Scientist: The target is the HTH-type transcriptional regulator MT1864/Rv1816-like C-terminal domain-containing protein from Actinomycetes.

Target sequence: MEAELRACKDLVDLVAAAWPSAADRQSQGDHEWSDFDPHVVDAVRADHPDLPPAAIALSLRVWGRMHGPVALEVYGHLRTQTRAPDKVYRAEMADLISSLGLT

Starting minibinder: MMSKKERIKKRIKKKFKDDYSDEELDKIIDKVLDNADDDDEKLKFIDKLLIVYLRFKALFKSKKFRKAYDKLLDSLIDVLKDSGILKDDD

Predicted starting complex, target first:
């Protein structure tokens, strides 16, 4: 639990650093503060008062893009589905960087 | 006194000393920072991205997960080179 909270804080720090460019990729304000755990909201707003709730959502999506190909590999799904697993990793990382507006 | 890259490396090593050996931290950090130029904005992003990567890898003790995160790092470096955030070999 505490290790995951530290990871969450570091994720939001990363997203905050990219937010000027990442915000251009956010088309709608569908996300609300009430969508997220209040402890997470309080920590994020204390450290980054200028970030909107969409920044927390983006942080979670960054996590998913990094962990997704790893999980597929560890559970054996990549080796049974593709001869070029490195291309799957690379595609997800390209999309991660693109989603941050850093193309 | 110290270069920006040396300051980043020292801080990250101190931050993660309980999660990784010195040798593993040197290997990971140098693999990324040896490809970085001295652009302040790029270094700021690279610093935070390294921290996030190390946090995620540290969540897992399993050799299978750790090795898969090594592959992730290699792909991330390639993409960062293509995007101009890291220096491209070509």
């Amino acid at each position: 639990m505490e290790a995951e909270l530290r990871a969450c804080k570091d994720l939001v720090d990363l997203v905050a650093a990219a937010w000027p460019s990442a915000a251009d990729r956010q088309s709608q304000g569908d996300h609300e503060w009430s969508d997220f755990d209040p402890h997470v909201v309080d920590a994020v707003r204390a450290d980054h008062p200028d970030l909107p709730p969409a920044a927390i959502a983006l942080s979670l999506r960054v996590w998913g893009r990094m962990h997704g190909p790893v999980a597929l590999e560890v559970y054996g799904h990549l080796r049974t589905q593709t001869r070029a697993p490195d291309k799957v990793y690379r595609a997800e990382m390209a999309d991660l960087i693109s989603s941050l507006g850093l193309t | 006194m110290m270069s920006k890259k040396e300051r980043i490396k020292k801080r990250i090593k101190k931050k993660f000393k309980d999660d990784y050996s010195d040798e593993e931290l040197d290997k990971i950090i140098d693999k990324v920072l040896d490809n970085a130029d001295d652009d302040d904005e790029k270094l700021k992003f690279i610093d935070k991205l390294l921290i996030v990567y190390l946090r995620f890898k540290a969540l897992f003790k399993s050799k299978k997960f750790r090795k898969a995160y090594d592959k992730l790092l290699d792909s991330l470096i390639d993409v960062l080179k293509d995007s101009g955030i890291l220096k491209d070999d070509d």

Colleague: Every structure here is a prediction, and binding outcomes are inferred from those structures without any measurement.

Scientist: What does S75V/V79I do in the binder's fourth helix?

Colleague: It is predicted to bind worse. Val75 keeps serine's contacts with target Tyr89 and Arg90 and adds Met93, while Ile79 meets target Met93, Ala94 and Ile97 as valine does. The extra bulk may fit poorly, though the contacts give no clear cause. The starting design remains the running best.

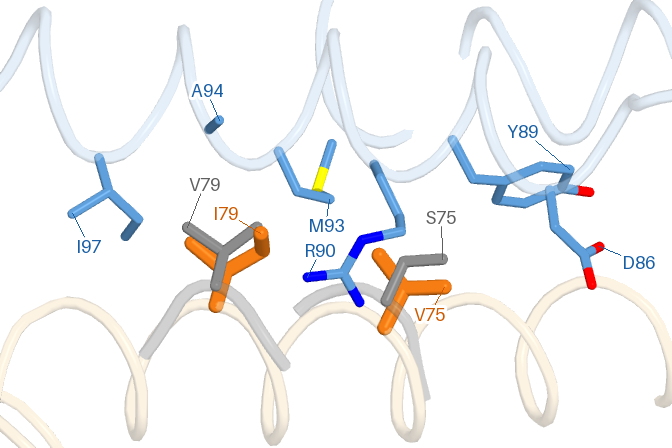
S75V/V79I near target Tyr89, Arg90, Met93 and Ile97, with old side chains gray, new ones orange and target residues blue. Throughout, dashed lines are the polar contacts of just the one model drawn; some don't hold up in repeat predictions, and the text doesn't count them.

Scientist: And V52T/F60D?

Colleague: Predicted affinity is about the same. In the binder's third helix, Thr52 still touches target Leu11 and Leu14, trading Met66 for a hydrogen bond to the Asp10 backbone. In the following loop, Asp60 gives up phenylalanine's contact with target His67. Neither mutation is kept.

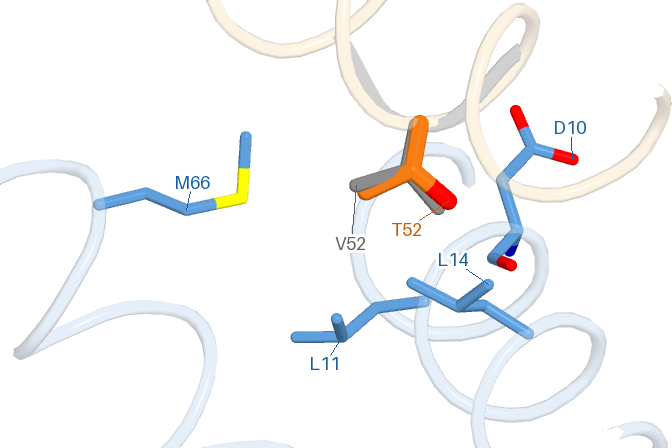
V52T beside target Asp10, Leu11, Leu14 and Met66.

Scientist: What about R55Q/F65L?

Colleague: The pair is predicted to be harmless, with no gain to carry forward. Binder Arg55 forms a salt bridge with target Asp10 but sits near the like-charged Arg6. Glutamine hydrogen-bonds to Asp10 instead, perhaps balancing lost attraction against relieved repulsion. In the fourth helix, Leu65 retains target Val74 but loses His67 and Val70.

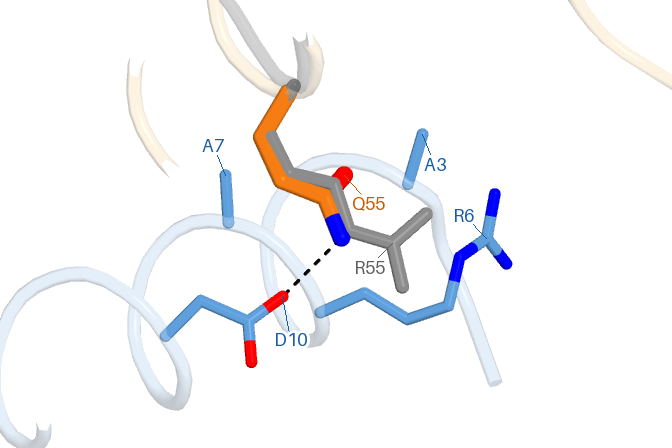
R55Q with target Arg6, Ala7 and Asp10.

Scientist: How does L72R/S83N fare?

Colleague: It is predicted to bind more weakly and is dropped. Binder Leu72 lies against target Met66, Val70, Tyr89 and Met93. Arginine gains a salt bridge to Glu73 but leaves both methionines, which may be a poor exchange at such a nonpolar site. Binder Asn83 touches target Ile97, which serine only grazes.

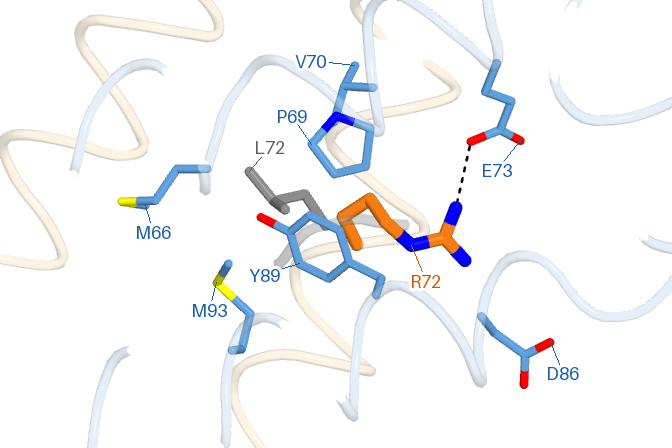
L72R among target Met66, Val70, Glu73, Tyr89 and Met93.

Scientist: Then F56M/L72Q?

Colleague: Predicted binding is essentially unchanged, so the running best stands. Binder Met56 keeps target Trp63 and Met66, exchanging Ala7 and Leu11 for His67. Gln72 preserves leucine's neighbors and hydrogen-bonds to the target's Met66 backbone. A polar group seems acceptable there if the side chain still fills the site.

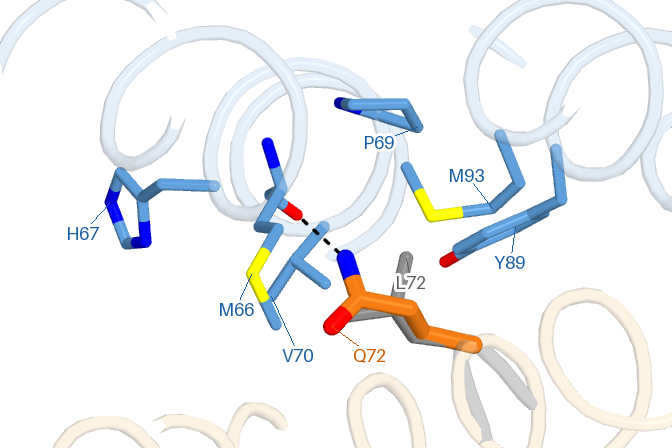
L72Q with target Met66, Val70, Tyr89 and Met93.

Scientist: What happens with A68W/V79F?

Colleague: Predicted affinity is far lower, and the variant is discarded. Binder Ala68 originally faces target Val70, and Val79 faces Met93, Ala94 and Ile97. With the large rings, the binder cannot be placed reliably, so the new contacts are unknown. Crowding at either site is plausible.

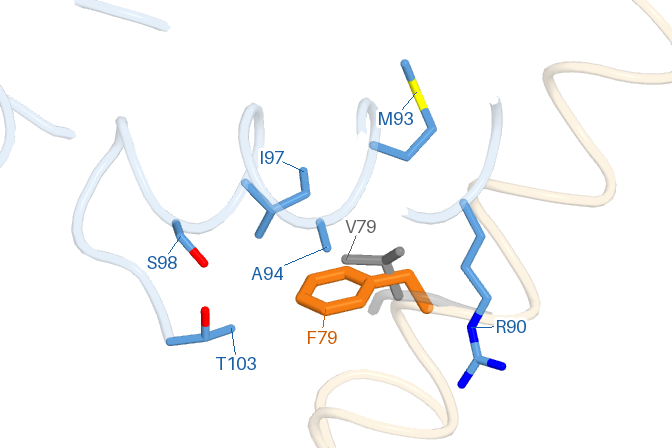
V79F near target Met93, Ala94 and Ile97.

Scientist: And V52I/F65G?

Colleague: This variant is predicted to bind worse and is set aside. Binder Ile52 keeps target Asp10, Leu11 and Leu14 but loses Met66. Gly65 only brushes Val70 and Val74, where phenylalanine covers both along with His67. Glycine also tends to destabilize helices, which could add to the cost.

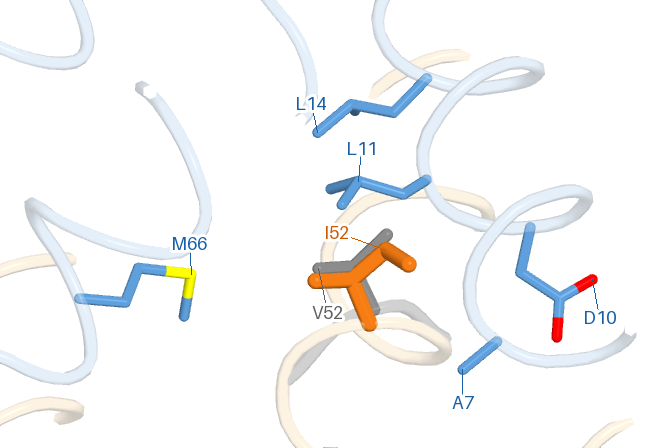
V52I beside target Asp10, Leu11, Leu14 and Met66.

Scientist: How about V52L/F65E?

Colleague: That combination is predicted to be harmful, so the starting design stays. Binder Leu52 keeps all of valine's partners, while Glu65 holds only target Val74. Leu65 does likewise without a predicted penalty, so the cause may be glutamate's charge by a nonpolar surface, or the extra bulk at 52.

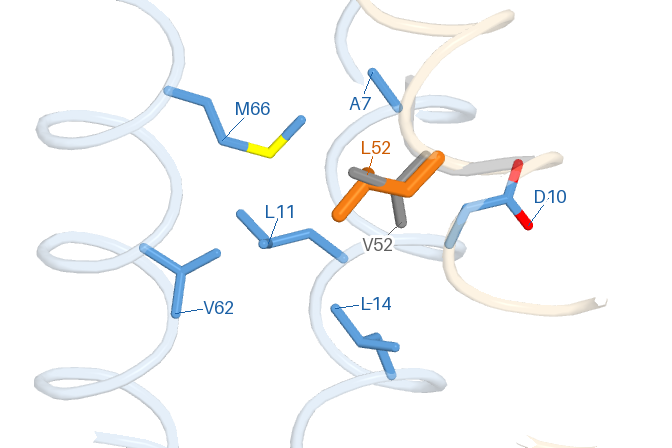
V52L with target Asp10, Leu11, Leu14 and Met66.

Scientist: What does F45V/S83N give?

Colleague: It is predicted to bind better and becomes the running best. In the binder's third helix, Phe45 reaches target Leu14, Ile97, Leu100 and Leu102, whereas valine touches just Leu102. Asn83 now rests against target Thr103, and binder Lys15 gains a salt bridge to Asp10. The smaller residue may let the helices settle differently, but neither mutation can be credited alone.

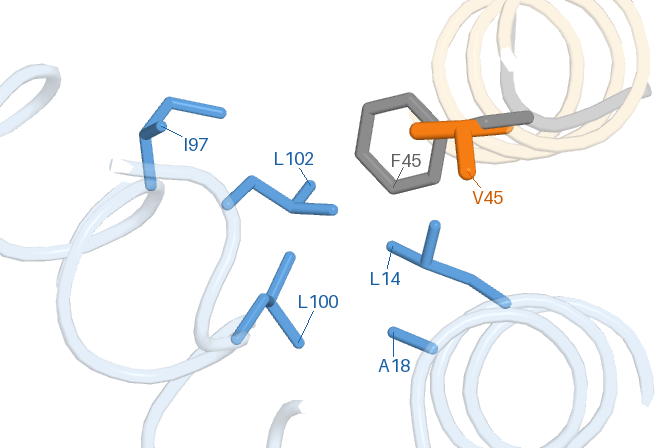
F45V near target Leu14, Ile97, Leu100 and Leu102.

Scientist: On that background, what about L49A/F60I?

Colleague: It is predicted to bind far more weakly and is not kept. Binder Ala49 hardly reaches target Leu14, which leucine contacts, and Ile60 only skims His67. Since Asp60 also loses His67 in a variant with little predicted change, I suspect the missing leucine more.

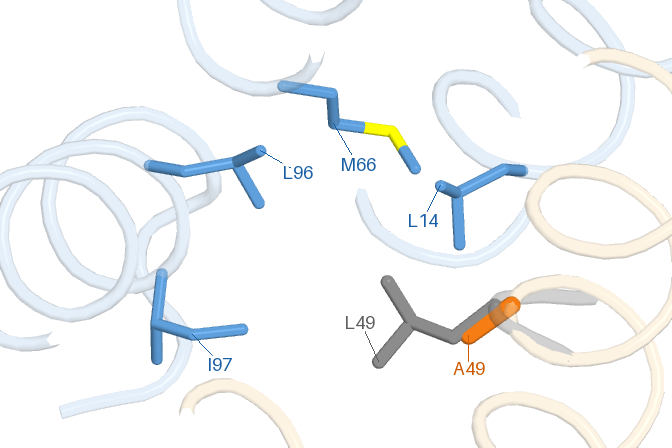
L49A with target Leu14, Met66, Leu96 and Ile97.

Scientist: And F56N/L72Y?

Colleague: Predicted affinity is much lower, leaving the running best in place. Binder Asn56 hydrogen-bonds to target Trp63 but abandons Leu11 and Met66. Tyr72 gains target Pro69 and keeps Val70 and Tyr89, while losing Met66 and Met93. Both mutations withdraw from Met66, suggesting that covering this nonpolar patch is worth more than the hydrogen bond.

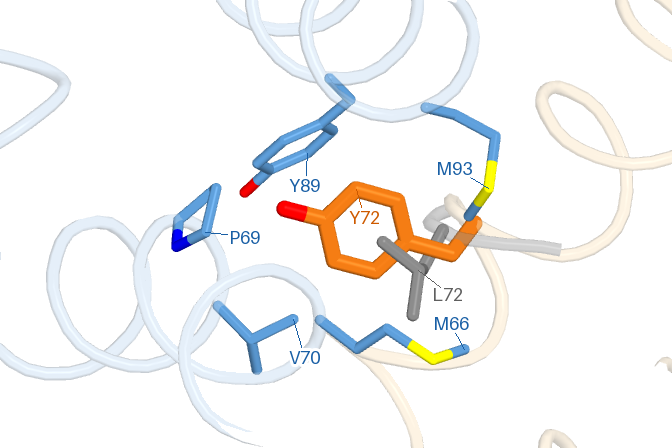
L72Y among target Met66, Pro69, Val70, Tyr89 and Met93.

Scientist: What comes of I51K/F60S?

Colleague: The variant is predicted to bind about equally well and is not adopted. Binder Ile51 touches target Asp10, but lysine scarcely does and forms no salt bridge despite its opposite charge. Ser60 lets go of target His67, another hint that this loop contact is dispensable.

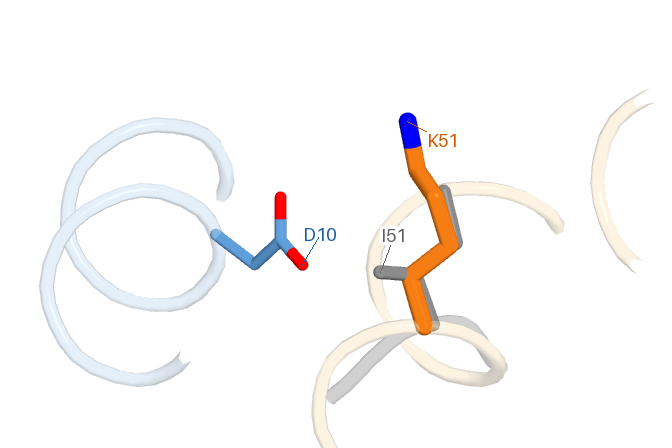
I51K near target Asp10.

Scientist: How does R55L/L76Y turn out?

Colleague: It is predicted to be very harmful and is dropped. No dependable binding arrangement emerges. Leucine cannot offer target Asp10 the polar partner that binder Arg55 or Gln55 does, and tyrosine may be too large where binder Leu76 meets target Met93 and Ile97. Either could be responsible.

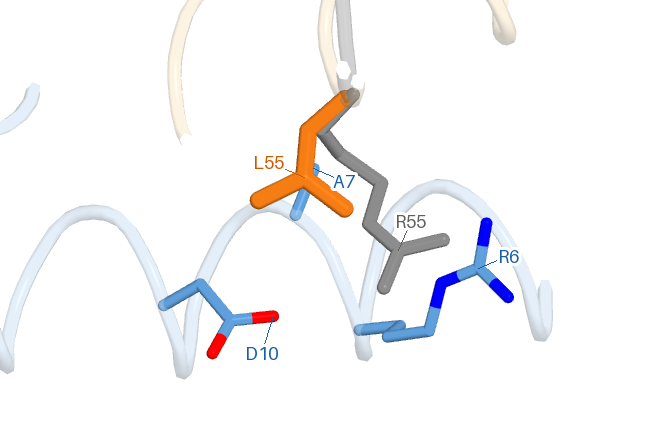
R55L with target Arg6, Ala7 and Asp10.

Scientist: What about K15L/Y69E?

Colleague: Predicted affinity hardly moves, and the running best stays. In the binder's first helix, Leu15 loses the salt bridge to target Asp10. In the fourth, Glu69 loses tyrosine's hydrogen bond to His67 and its contact with Val70. Binder Phe56 picks up those last two target residues, which may compensate.

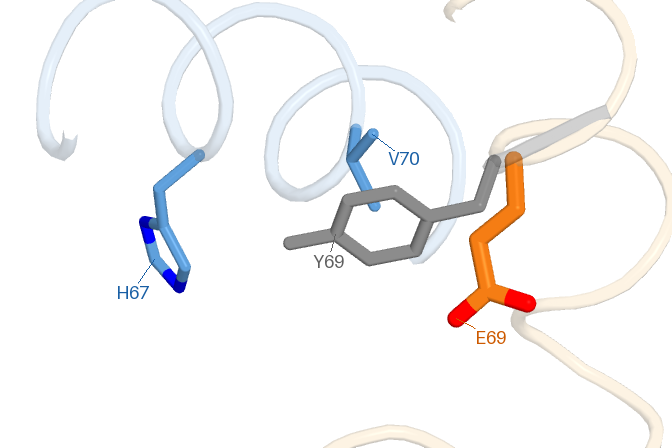
Y69E near target His67 and Val70.

Scientist: And K64M/F65V?

Colleague: These mutations are predicted to be harmless, but are not retained. Binder Met64 touches target Val74 as lysine does, and Val65 keeps Val74 while losing His67 and Val70. Together with Leu65, this suggests that a smaller nonpolar side chain can replace the ring.

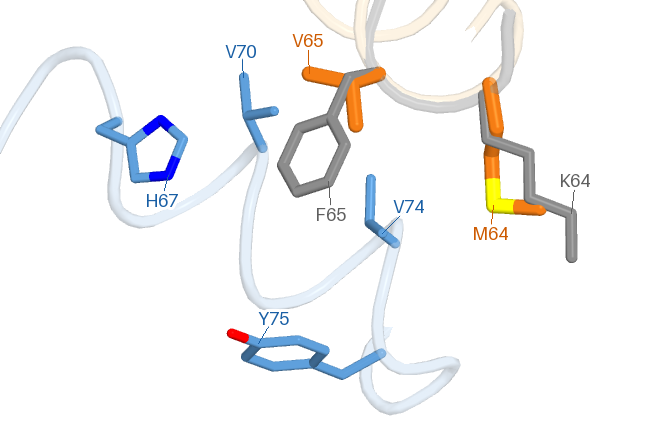
K64M/F65V with target His67, Val70, Val74 and Tyr75.

Scientist: What does Y53F/F60E do?

Colleague: It is predicted to bind more tightly, making it the new running best. Binder position 53 has no persistent target contact with either ring in this comparison, and Glu60 only grazes target His67. Elsewhere, binder Phe56, Leu59 and Phe65 gain target Ala7, Glu4 and Ala71, respectively. The benefit may be indirect, since the mutated residues' own contacts don't explain it.

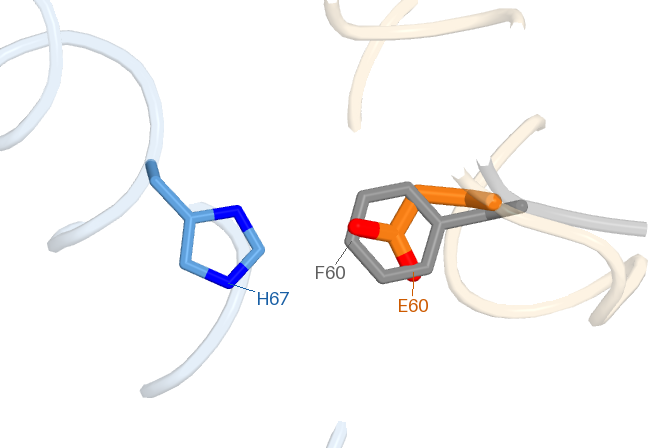
F60E beside target His67.

Scientist: From there, what about I51K/D82Q?

Colleague: Predicted binding stays about level, so neither mutation carries forward. Binder Lys51 again makes only marginal contact with target Asp10. Gln82 loses aspartate's salt bridge to target Arg90, a link that seems expendable, perhaps because binder Asp78 can also pair with that arginine.

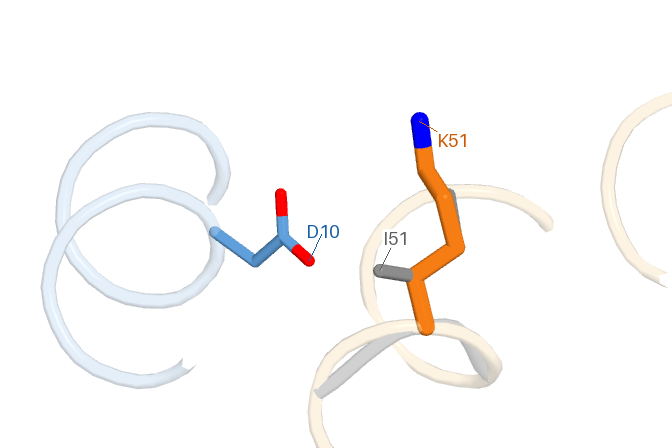
I51K with target Asp10.

Scientist: And L76F/N83S?

Colleague: This variant is predicted to bind far worse and is discarded. Binder Phe76 adds target Met66 and Leu96 to leucine's Met93 and Ile97, while Ser83 touches Thr103 as asparagine does. Both variants with a ring at 76 have much lower predicted affinity, so the added contacts may reflect crowding. Reverting Asn83 could also contribute.

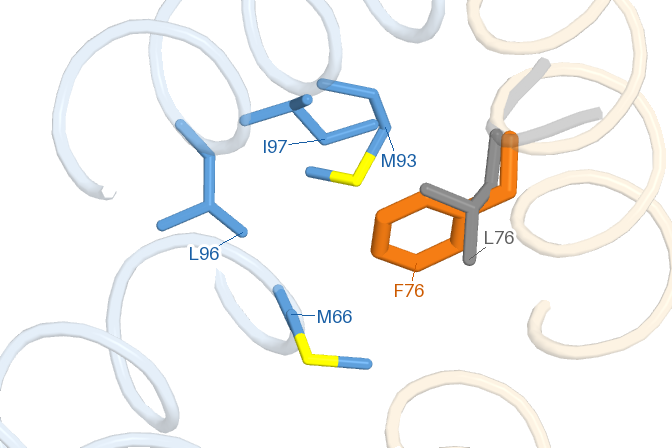
L76F among target Met66, Met93, Leu96 and Ile97.

Scientist: How does F56L/L59M fare?

Colleague: Predicted affinity is higher, and it becomes the running best. Binder Leu56 keeps target Trp63 and Met66 while releasing Ala7 and Leu11. Met59 retains target Ala3 and Glu4 and extends to Trp63. The smaller leucine and flexible methionine may share the space around that tryptophan better, though their effects cannot be separated.

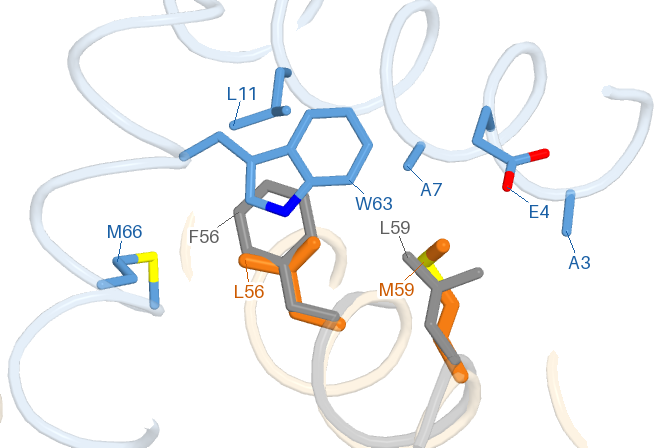
F56L/L59M with target Ala3, Glu4, Trp63 and Met66.

Scientist: Which design is best overall?

Colleague: That one, carrying F45V/Y53F/F56L/L59M/F60E/S83N. It is predicted to bind far better than the starting design, with a confidently modelled interface.

Final sequence: MMSKKERIKKRIKKKFKDDYSDEELDKIIDKVLDNADDDDEKLKVIDKLLIVFLRLKAMEKSKKFRKAYDKLLDSLIDVLKDNGILKDDD

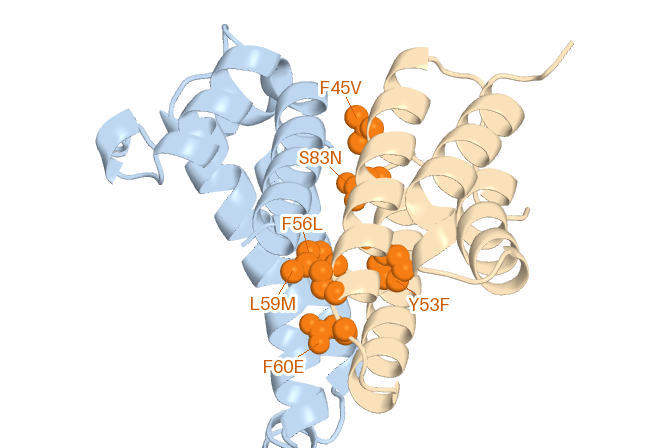
The final complex, with the target pale blue, the binder pale orange and side chains that differ from the start as orange spheres.

Scientist: What does this target want from a binder?

Colleague: The predictions favor two helices presenting mostly medium-sized nonpolar side chains, though paired mutations make each position's preference tentative. On the binder's third helix, that means Val45 by target Leu102, Leu49 against Leu14, a compact Val52 by Leu11 and Met66, and Leu56 and Met59 around Trp63. Position 55 appears to suit a polar partner for target Asp10.

On the binder's fourth helix, they favor a nonpolar residue at 65 by target Val74, a side chain at 72 that reaches both Met66 and Met93, and Leu76 and Val79 against Met93 and Ile97. Binder positions 15, 51, 60, 64, 69 and 82 look more forgiving.

The predictions argue against rings at binder positions 76 and 79, added bulk at 52, 68 or 75, alanine at 49, glycine or glutamate at 65, and giving up the target's methionines for a hydrogen bond or salt bridge. Here, a close fit seems to matter more than extra contacts.